Biochemist: The target is an NTF2 fold domain-containing protein from the TACK group, possibly just one domain of it: MKAVTEREAQQVVLEYVKKRKNTDRINILTIREEDGLWIVSGTCPIDLQGHPWTERFEIIVDKKGKIKTTDFSLL

The starting design is an 87-residue minibinder: SRAKFKRLVDYLVRIIKALRARDFAEGLRHFTRLVEAATEPALKRAIENVASYDEVRALFEAGDPRNLRRYLKRLFRALQEAFEASQ

The two are predicted to dock like this:
């Protein structure tokens, strides 16, 4: 009936990143809405063979709460 | 081998540090050293499968850190997969 809220989109992204990256240490930096989609950006840790490092992500969630795209990059 | 994989990742970290300093020429020098250090065929093939040397050089010459950071993530993943397949 109703499109997912900002908080619901945040929860979808947190659960996705937690499972895919096996980490609880997730920082959500921005959440914005564009064309009926939620764009959620943040950071999470990655181990570069002994170098503790950080990834930046941008994940798009649609109005039904489905993840449409993911983008991960090394900071 | 694990040691050779780690050496390539050490160069990858140096590239990232160069990008943070916006020193794209230094970043490209470290990338070139990474390619030269990739003597194992599986690791060498993994690098080439992500992008050609000329394509990567163009990214550094364009000075676009967003596309370079995306490329470096793909490179790390490819190297890790090639190393794990060799275990």
């Amino acid at each position: 009936m109703k499109a997912v809220t900002e908080r619901e989109a945040q929860q979808v992204v947190l659960e996705y990143v937690k499972k895919r990256k096996n980490t609880d240490r997730i920082n959500i930096l921005t959440i914005r809405e564009e064309d009926g989609l939620w764009i959620v950006s943040g950071t999470c840790p990655i181990d570069l063979q002994g170098h503790p490092w950080t990834e930046r992500f941008e994940i798009i969630v649609d109005k039904k709460g489905k993840i449409k795209t993911t983008d991960f990059s090394l900071l | 081998s694990r040691a050779k994989f780690k050496r390539l990742v050490d160069y990858l970290v140096r590239i990232i540090k160069a990008l943070r300093a916006r020193d794209f020429a230094e970043g490209l020098r470290h990338f070139t050293r990474l390619v030269e250090a990739a003597t194992e065929p599986a690791l060498k093939r993994a690098i080439e499968n992500v992008a050609s040397y000329d394509e990567v050089r163009a990214l550094f010459e364009a000075g676009d850190p967003r596309n370079l950071r995306r490329y470096l993530k793909r490179l790390f993943r490819a190297l890790q997969e090639a190393f794990e397949a060799s275990q």

Where do they meet?

Structural biologist: The structures, and the effect of every sequence change, come from computation rather than measurement. Two binder helices lie against a site made mostly of strands. Helix 1 covers the target's L48, Q49, H51 and W53 and reaches L74 and L75 at the end of its chain. Helix 5 shares those three leucines and also meets the target's I46, E55 and D71 through S73. The site thus mixes hydrophobic side chains with polar and acidic ones. We compare each candidate with the reference, the best design so far, which at first is the starting sequence.

Biochemist: What does F5T do, near the beginning of helix 1?

Structural biologist: It is predicted to be very harmful. The binder's F5 rests against Q49, in a target loop, and with threonine there the binder cannot be placed reliably. A short, branched side chain probably cannot cover the glutamine as a broad ring does.

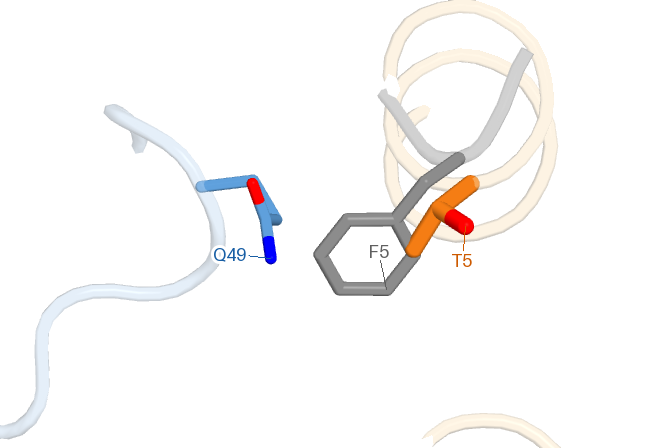
F5T beside target Q49, with the old side chain in gray, the new one in orange and target residues in blue. These views use one predicted model apiece and draw its polar contacts as dashes; the text goes by what most predictions agree on, which may be fewer bonds.

Biochemist: And D10Y, farther along that helix?

Structural biologist: The modelled interface deteriorates sharply. The binder's D10 hydrogen-bonds to the target's H51. Tyrosine can form hydrogen bonds too, but its hydroxyl sits much farther from the backbone and may overshoot the histidine. No dependable arrangement of the two chains emerges to confirm that.

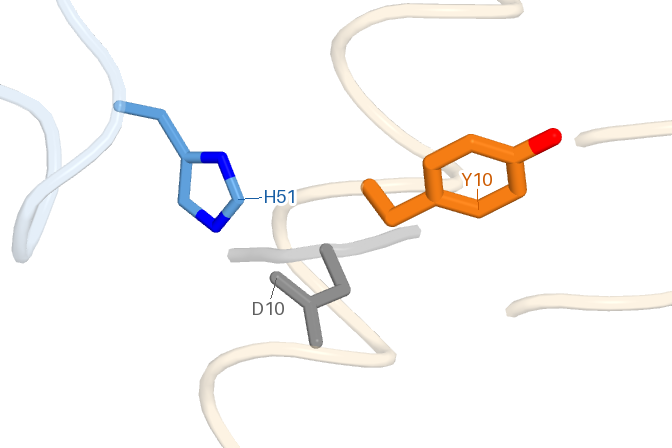
D10Y next to target H51.

Biochemist: How about R69K, in helix 5?

Structural biologist: That is predicted to be very harmful, although the charge is preserved. The binder's R69 lies against the target's L74 and L75, whereas the lysine candidate's position is uncertain. Arginine's reach and flat guanidinium group may matter more here than positive charge alone.

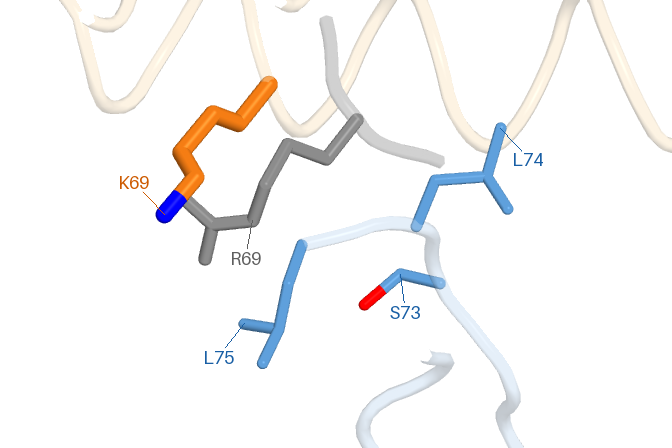
R69K with target S73, L74 and L75.

Biochemist: What happens with L72F?

Structural biologist: The modelled interface deteriorates badly. The binder's L72, in helix 5, only grazes the target's L74, and phenylalanine leaves the complex poorly defined. So slight a contact explains little, though the larger ring might crowd the target or the binder's own helices.

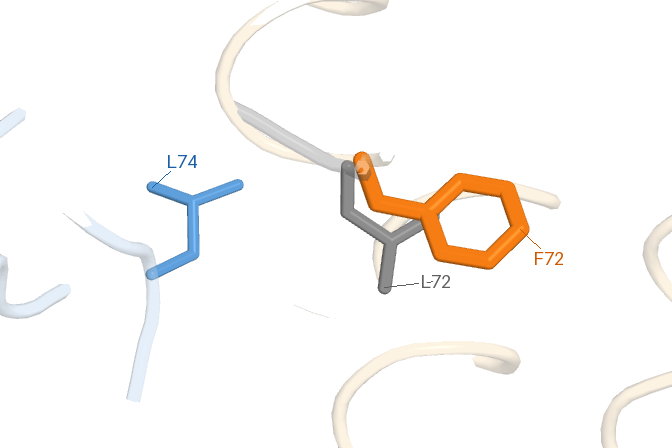
L72F overlaid on the reference pose, near target L74.

Biochemist: Back at position 5, what about F5S?

Structural biologist: Serine is also predicted to be very harmful. The ring that meets the target's Q49 is gone, and no trustworthy fit remains. As with threonine, a small hydroxyl-bearing side chain seems a poor substitute for that packing surface.

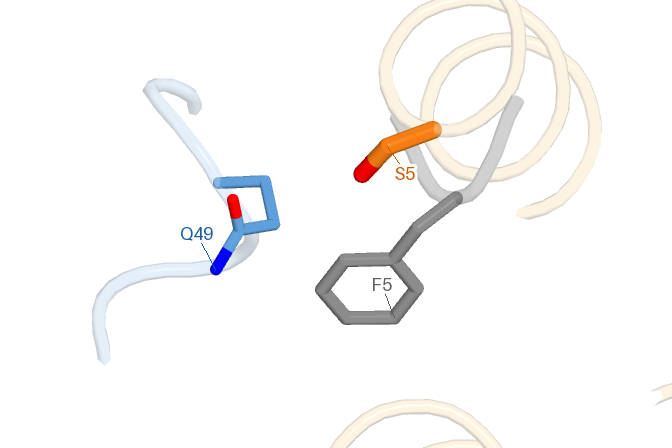
F5S superimposed on the reference pose, beside target Q49.

Biochemist: R70E reverses a charge in helix 5. How does it fare?

Structural biologist: The modelled interface deteriorates greatly. The binder's R70 forms a salt bridge with the target's D71. Glutamate would put one acid opposite another, plausibly turning attraction into repulsion, although this candidate's placement is too doubtful to show it.

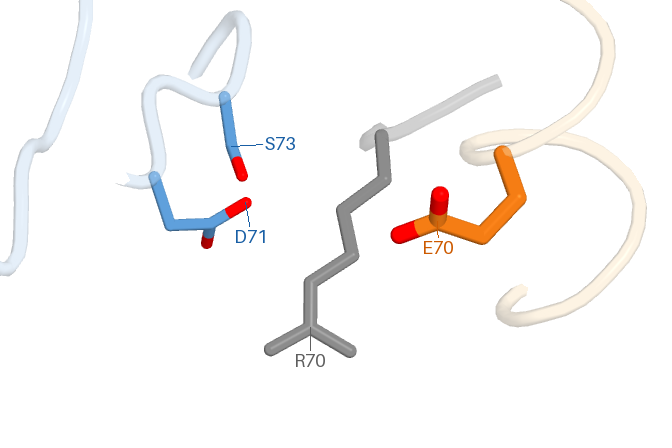
R70E with target D71 and S73.

Biochemist: And the opposite kind of reversal, D10K?

Structural biologist: It is predicted to be highly harmful. It removes the aspartate that bonds to the target's H51, and the chains find no convincing fit. Lysine's side chain cannot accept a hydrogen bond and, like tyrosine's, is much longer, so both results suggest a preference for a short acceptor.

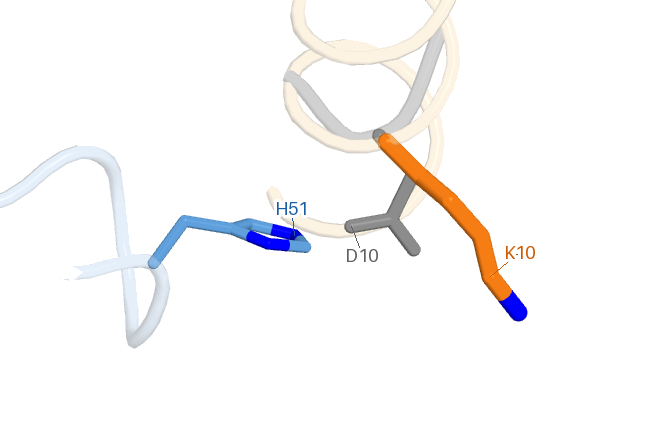
D10K laid over the reference pose, near target H51.

Biochemist: What if position 5 carries an acid, with F5D?

Structural biologist: The modelled interface deteriorates severely. Aspartate could in principle hydrogen-bond to the target's Q49, but no reliable complex supports that. Threonine, serine and aspartate are all smaller and more polar than phenylalanine, which points to lost packing as their shared problem.

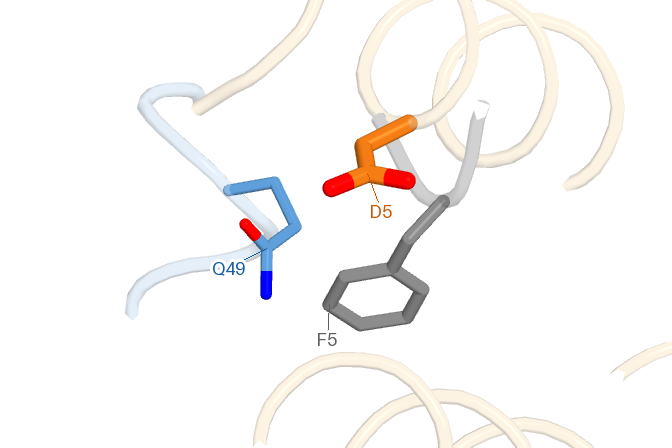
F5D beside target Q49.

Biochemist: What does K17F do in helix 1?

Structural biologist: It is predicted to be very harmful. The binder's K17 lies along the target's W53, and with phenylalanine the binder's location becomes unclear. Lysine offers tryptophan a flexible hydrocarbon stem and a positive tip, a combination that a rigid, neutral ring may be unable to replace.

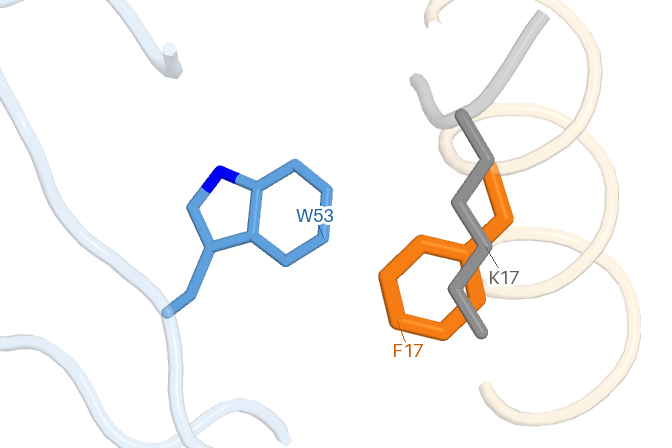
K17F next to target W53.

Biochemist: And F76R, in helix 5?

Structural biologist: The modelled interface deteriorates steeply, so the starting design remains the reference. The binder's F76 covers the target's I46 and L48. Arginine gives no well-defined complex, probably because it brings a charge onto hydrophobic side chains that cannot compensate for the water it must shed.

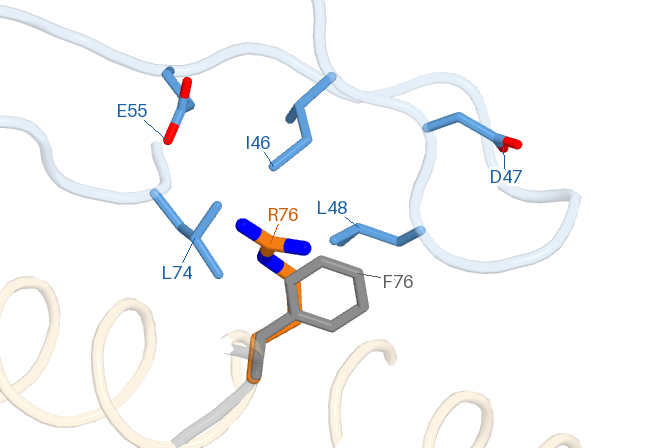
F76R overlaid on the reference pose, among target I46, D47, L48, E55 and L74.

Biochemist: What about I16L, in helix 1?

Structural biologist: The modelled interface improves greatly, and this candidate becomes the reference. Leucine touches the same target residues as isoleucine, W53 and L74, so the contacts alone do not explain the gain. Its branch lies one carbon farther from the backbone, which may fit those neighbours better, and leucine generally favors helices more.

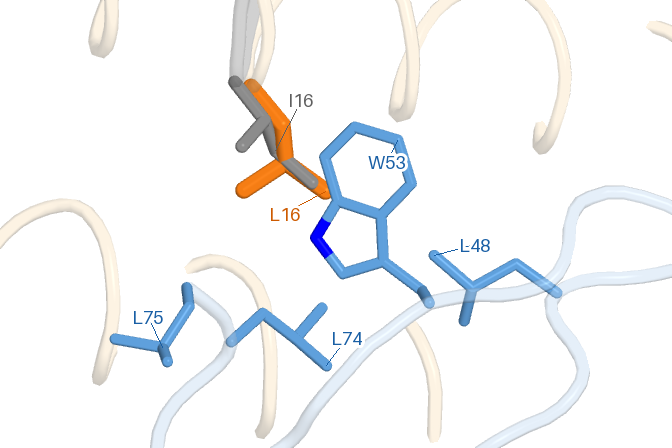
I16L among target L48, W53, L74 and L75.

Biochemist: With I16L carried forward, what does V13W do?

Structural biologist: It is predicted to be very harmful. The binder's V13, in helix 1, nestles among the target's L48, H51 and W53. Tryptophan is probably too large for that space, and the binder no longer has a credible position on the target.

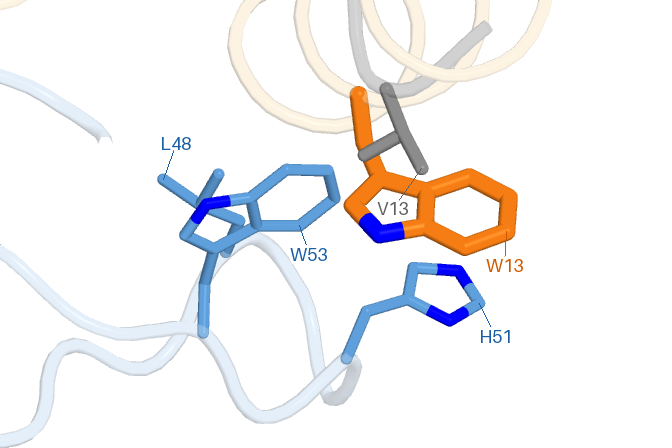
V13W with target L48, H51 and W53.

Biochemist: And a smaller ring there, V13H?

Structural biologist: Again the modelled interface deteriorates sharply, with no placement firm enough to reveal new contacts. Histidine is still bigger than valine, and more polar. Together, these candidates suggest that the target's L48, H51 and W53 leave room for only a compact side chain.

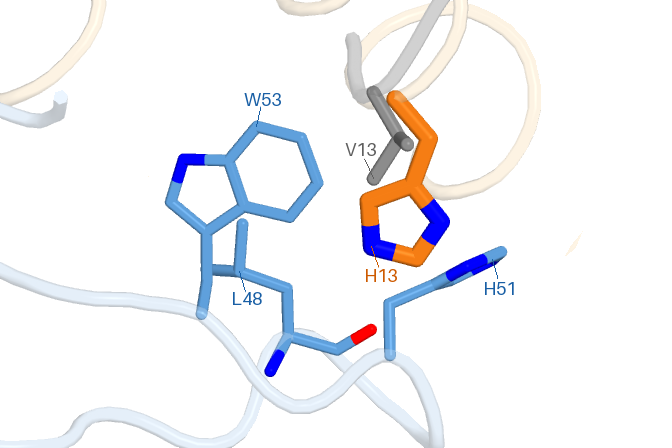
V13H superimposed on the reference pose, with target L48, H51 and W53.

Biochemist: How does R20L in the binder fare?

Structural biologist: It is predicted to be harmful. This helix 1 arginine leans on the target's W53 and hydrogen-bonds to the backbone of its L75. Leucine keeps the tryptophan contact but cannot make the bond. Elsewhere, binder V13 loses contact with target W53, and binder R69 loses its own hydrogen bond to the target's L75 backbone. The arginine may therefore help to seat helix 1.

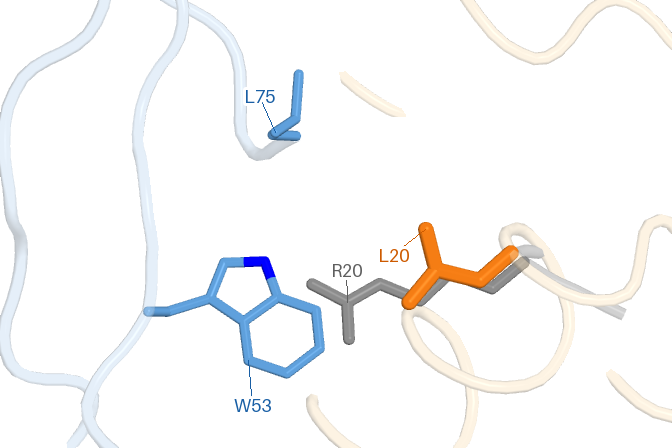
R20L beside target W53 and L75.

Biochemist: What about E40S, in a binder loop?

Structural biologist: It is predicted to be harmless, but brings no gain and is not carried forward. Neither glutamate nor serine makes a consistent target contact. The hydrogen bond from binder R69 to the target's L75 backbone disappears here too, suggesting that its loss alone does not account for the R20L result.

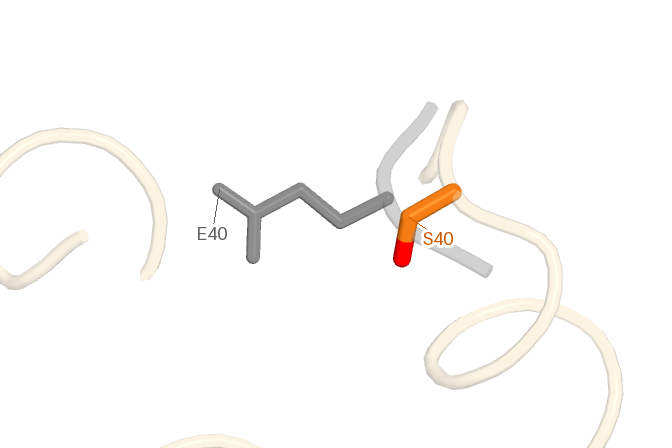
E40S, with no target residue near enough to draw.

Biochemist: What does F76R do now that the binder has L16?

Structural biologist: The modelled interface still deteriorates greatly, but this time the contacts can be read. Arginine touches the target's L48 and loses I46. Binder R20 gives up its hydrogen bond to target L75, and binder R69 loses both its packing and its backbone-to-backbone bond with target L74. Binder K73 gains a salt bridge to target D71 and a hydrogen bond to the target's F72 backbone. Those additions apparently cannot offset the disruption, which suggests that phenylalanine helps position the wider interface.

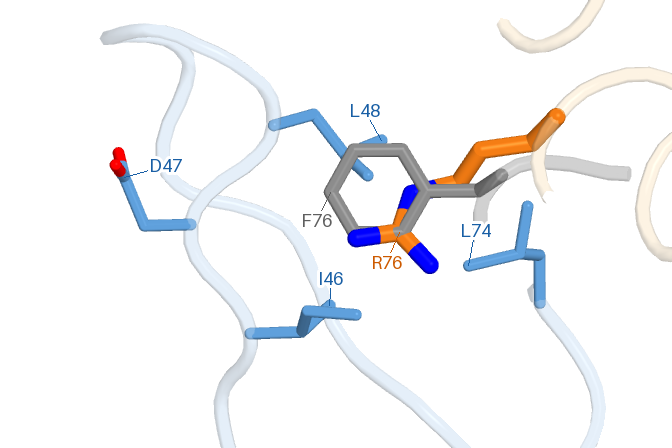
F76R with target I46, D47, L48 and L74.

Biochemist: And K73S, in helix 5?

Structural biologist: It is predicted to be helpful and joins the reference. The binder's K73 forms a salt bridge with target E55 and touches target F72, S73 and L74, but it also sits near the target's positively charged K21. Serine hydrogen-bonds to E55 instead, keeping the target's S73 and L74 as neighbours while losing F72. Binder R69 also gains a hydrogen bond to the target's L74 backbone. Relief of repulsion, perhaps with a closer fit, may outweigh the lost salt bridge.

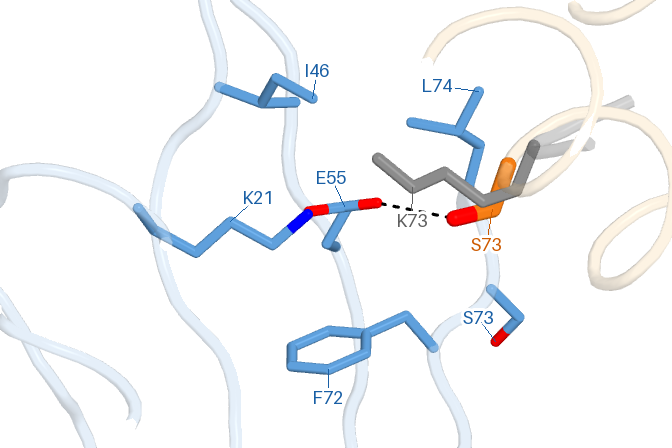
K73S among target K21, I46, E55, F72, S73 and L74.

Biochemist: Which design ranks best overall?

Structural biologist: The one carrying I16L+K73S, whose interface is confidently modelled and greatly improved over the start: SRAKFKRLVDYLVRILKALRARDFAEGLRHFTRLVEAATEPALKRAIENVASYDEVRALFEAGDPRNLRRYLSRLFRALQEAFEASQ

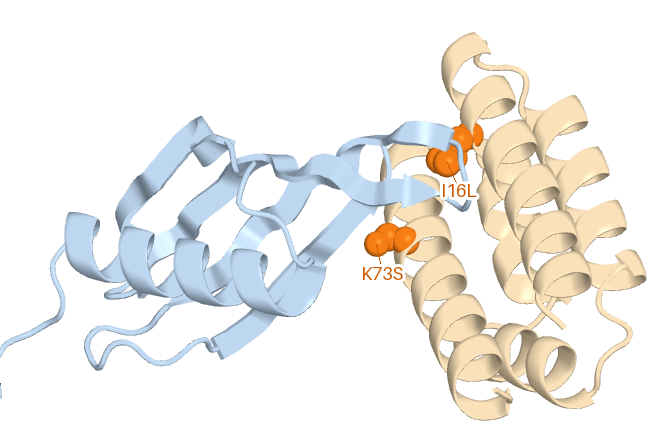
The final complex, with the target in pale blue, the binder in pale orange and the side chains changed by I16L+K73S as orange spheres.

Biochemist: So what does this target want from a binder?

Structural biologist: The predictions favor closely fitted hydrophobic side chains over the target's I46, L48, W53 and L74. On the binder, that means a compact valine at 13, leucine in preference to isoleucine at 16, and phenylalanine at 76. They also favor a broad ring at binder position 5 against target Q49, and lysine at 17 along target W53.

Around that patch, they favor polar groups of suitable reach. Binder D10 meets target H51, binder R70 pairs with target D71, and binder R20 and R69 combine packing with hydrogen bonds to the backbone at the target's chain end. At binder position 73, a small neutral serine can engage target E55 without repelling target K21.

The predictions argue against rings at binder positions 10, 13, 17 and 72, small polar residues at 5, charge reversals at 10 and 70, and arginine at 76. They also disfavor trading the binder's R20 for leucine or its R69 for lysine, so shape and hydrogen-bonding reach deserve as much attention as charge.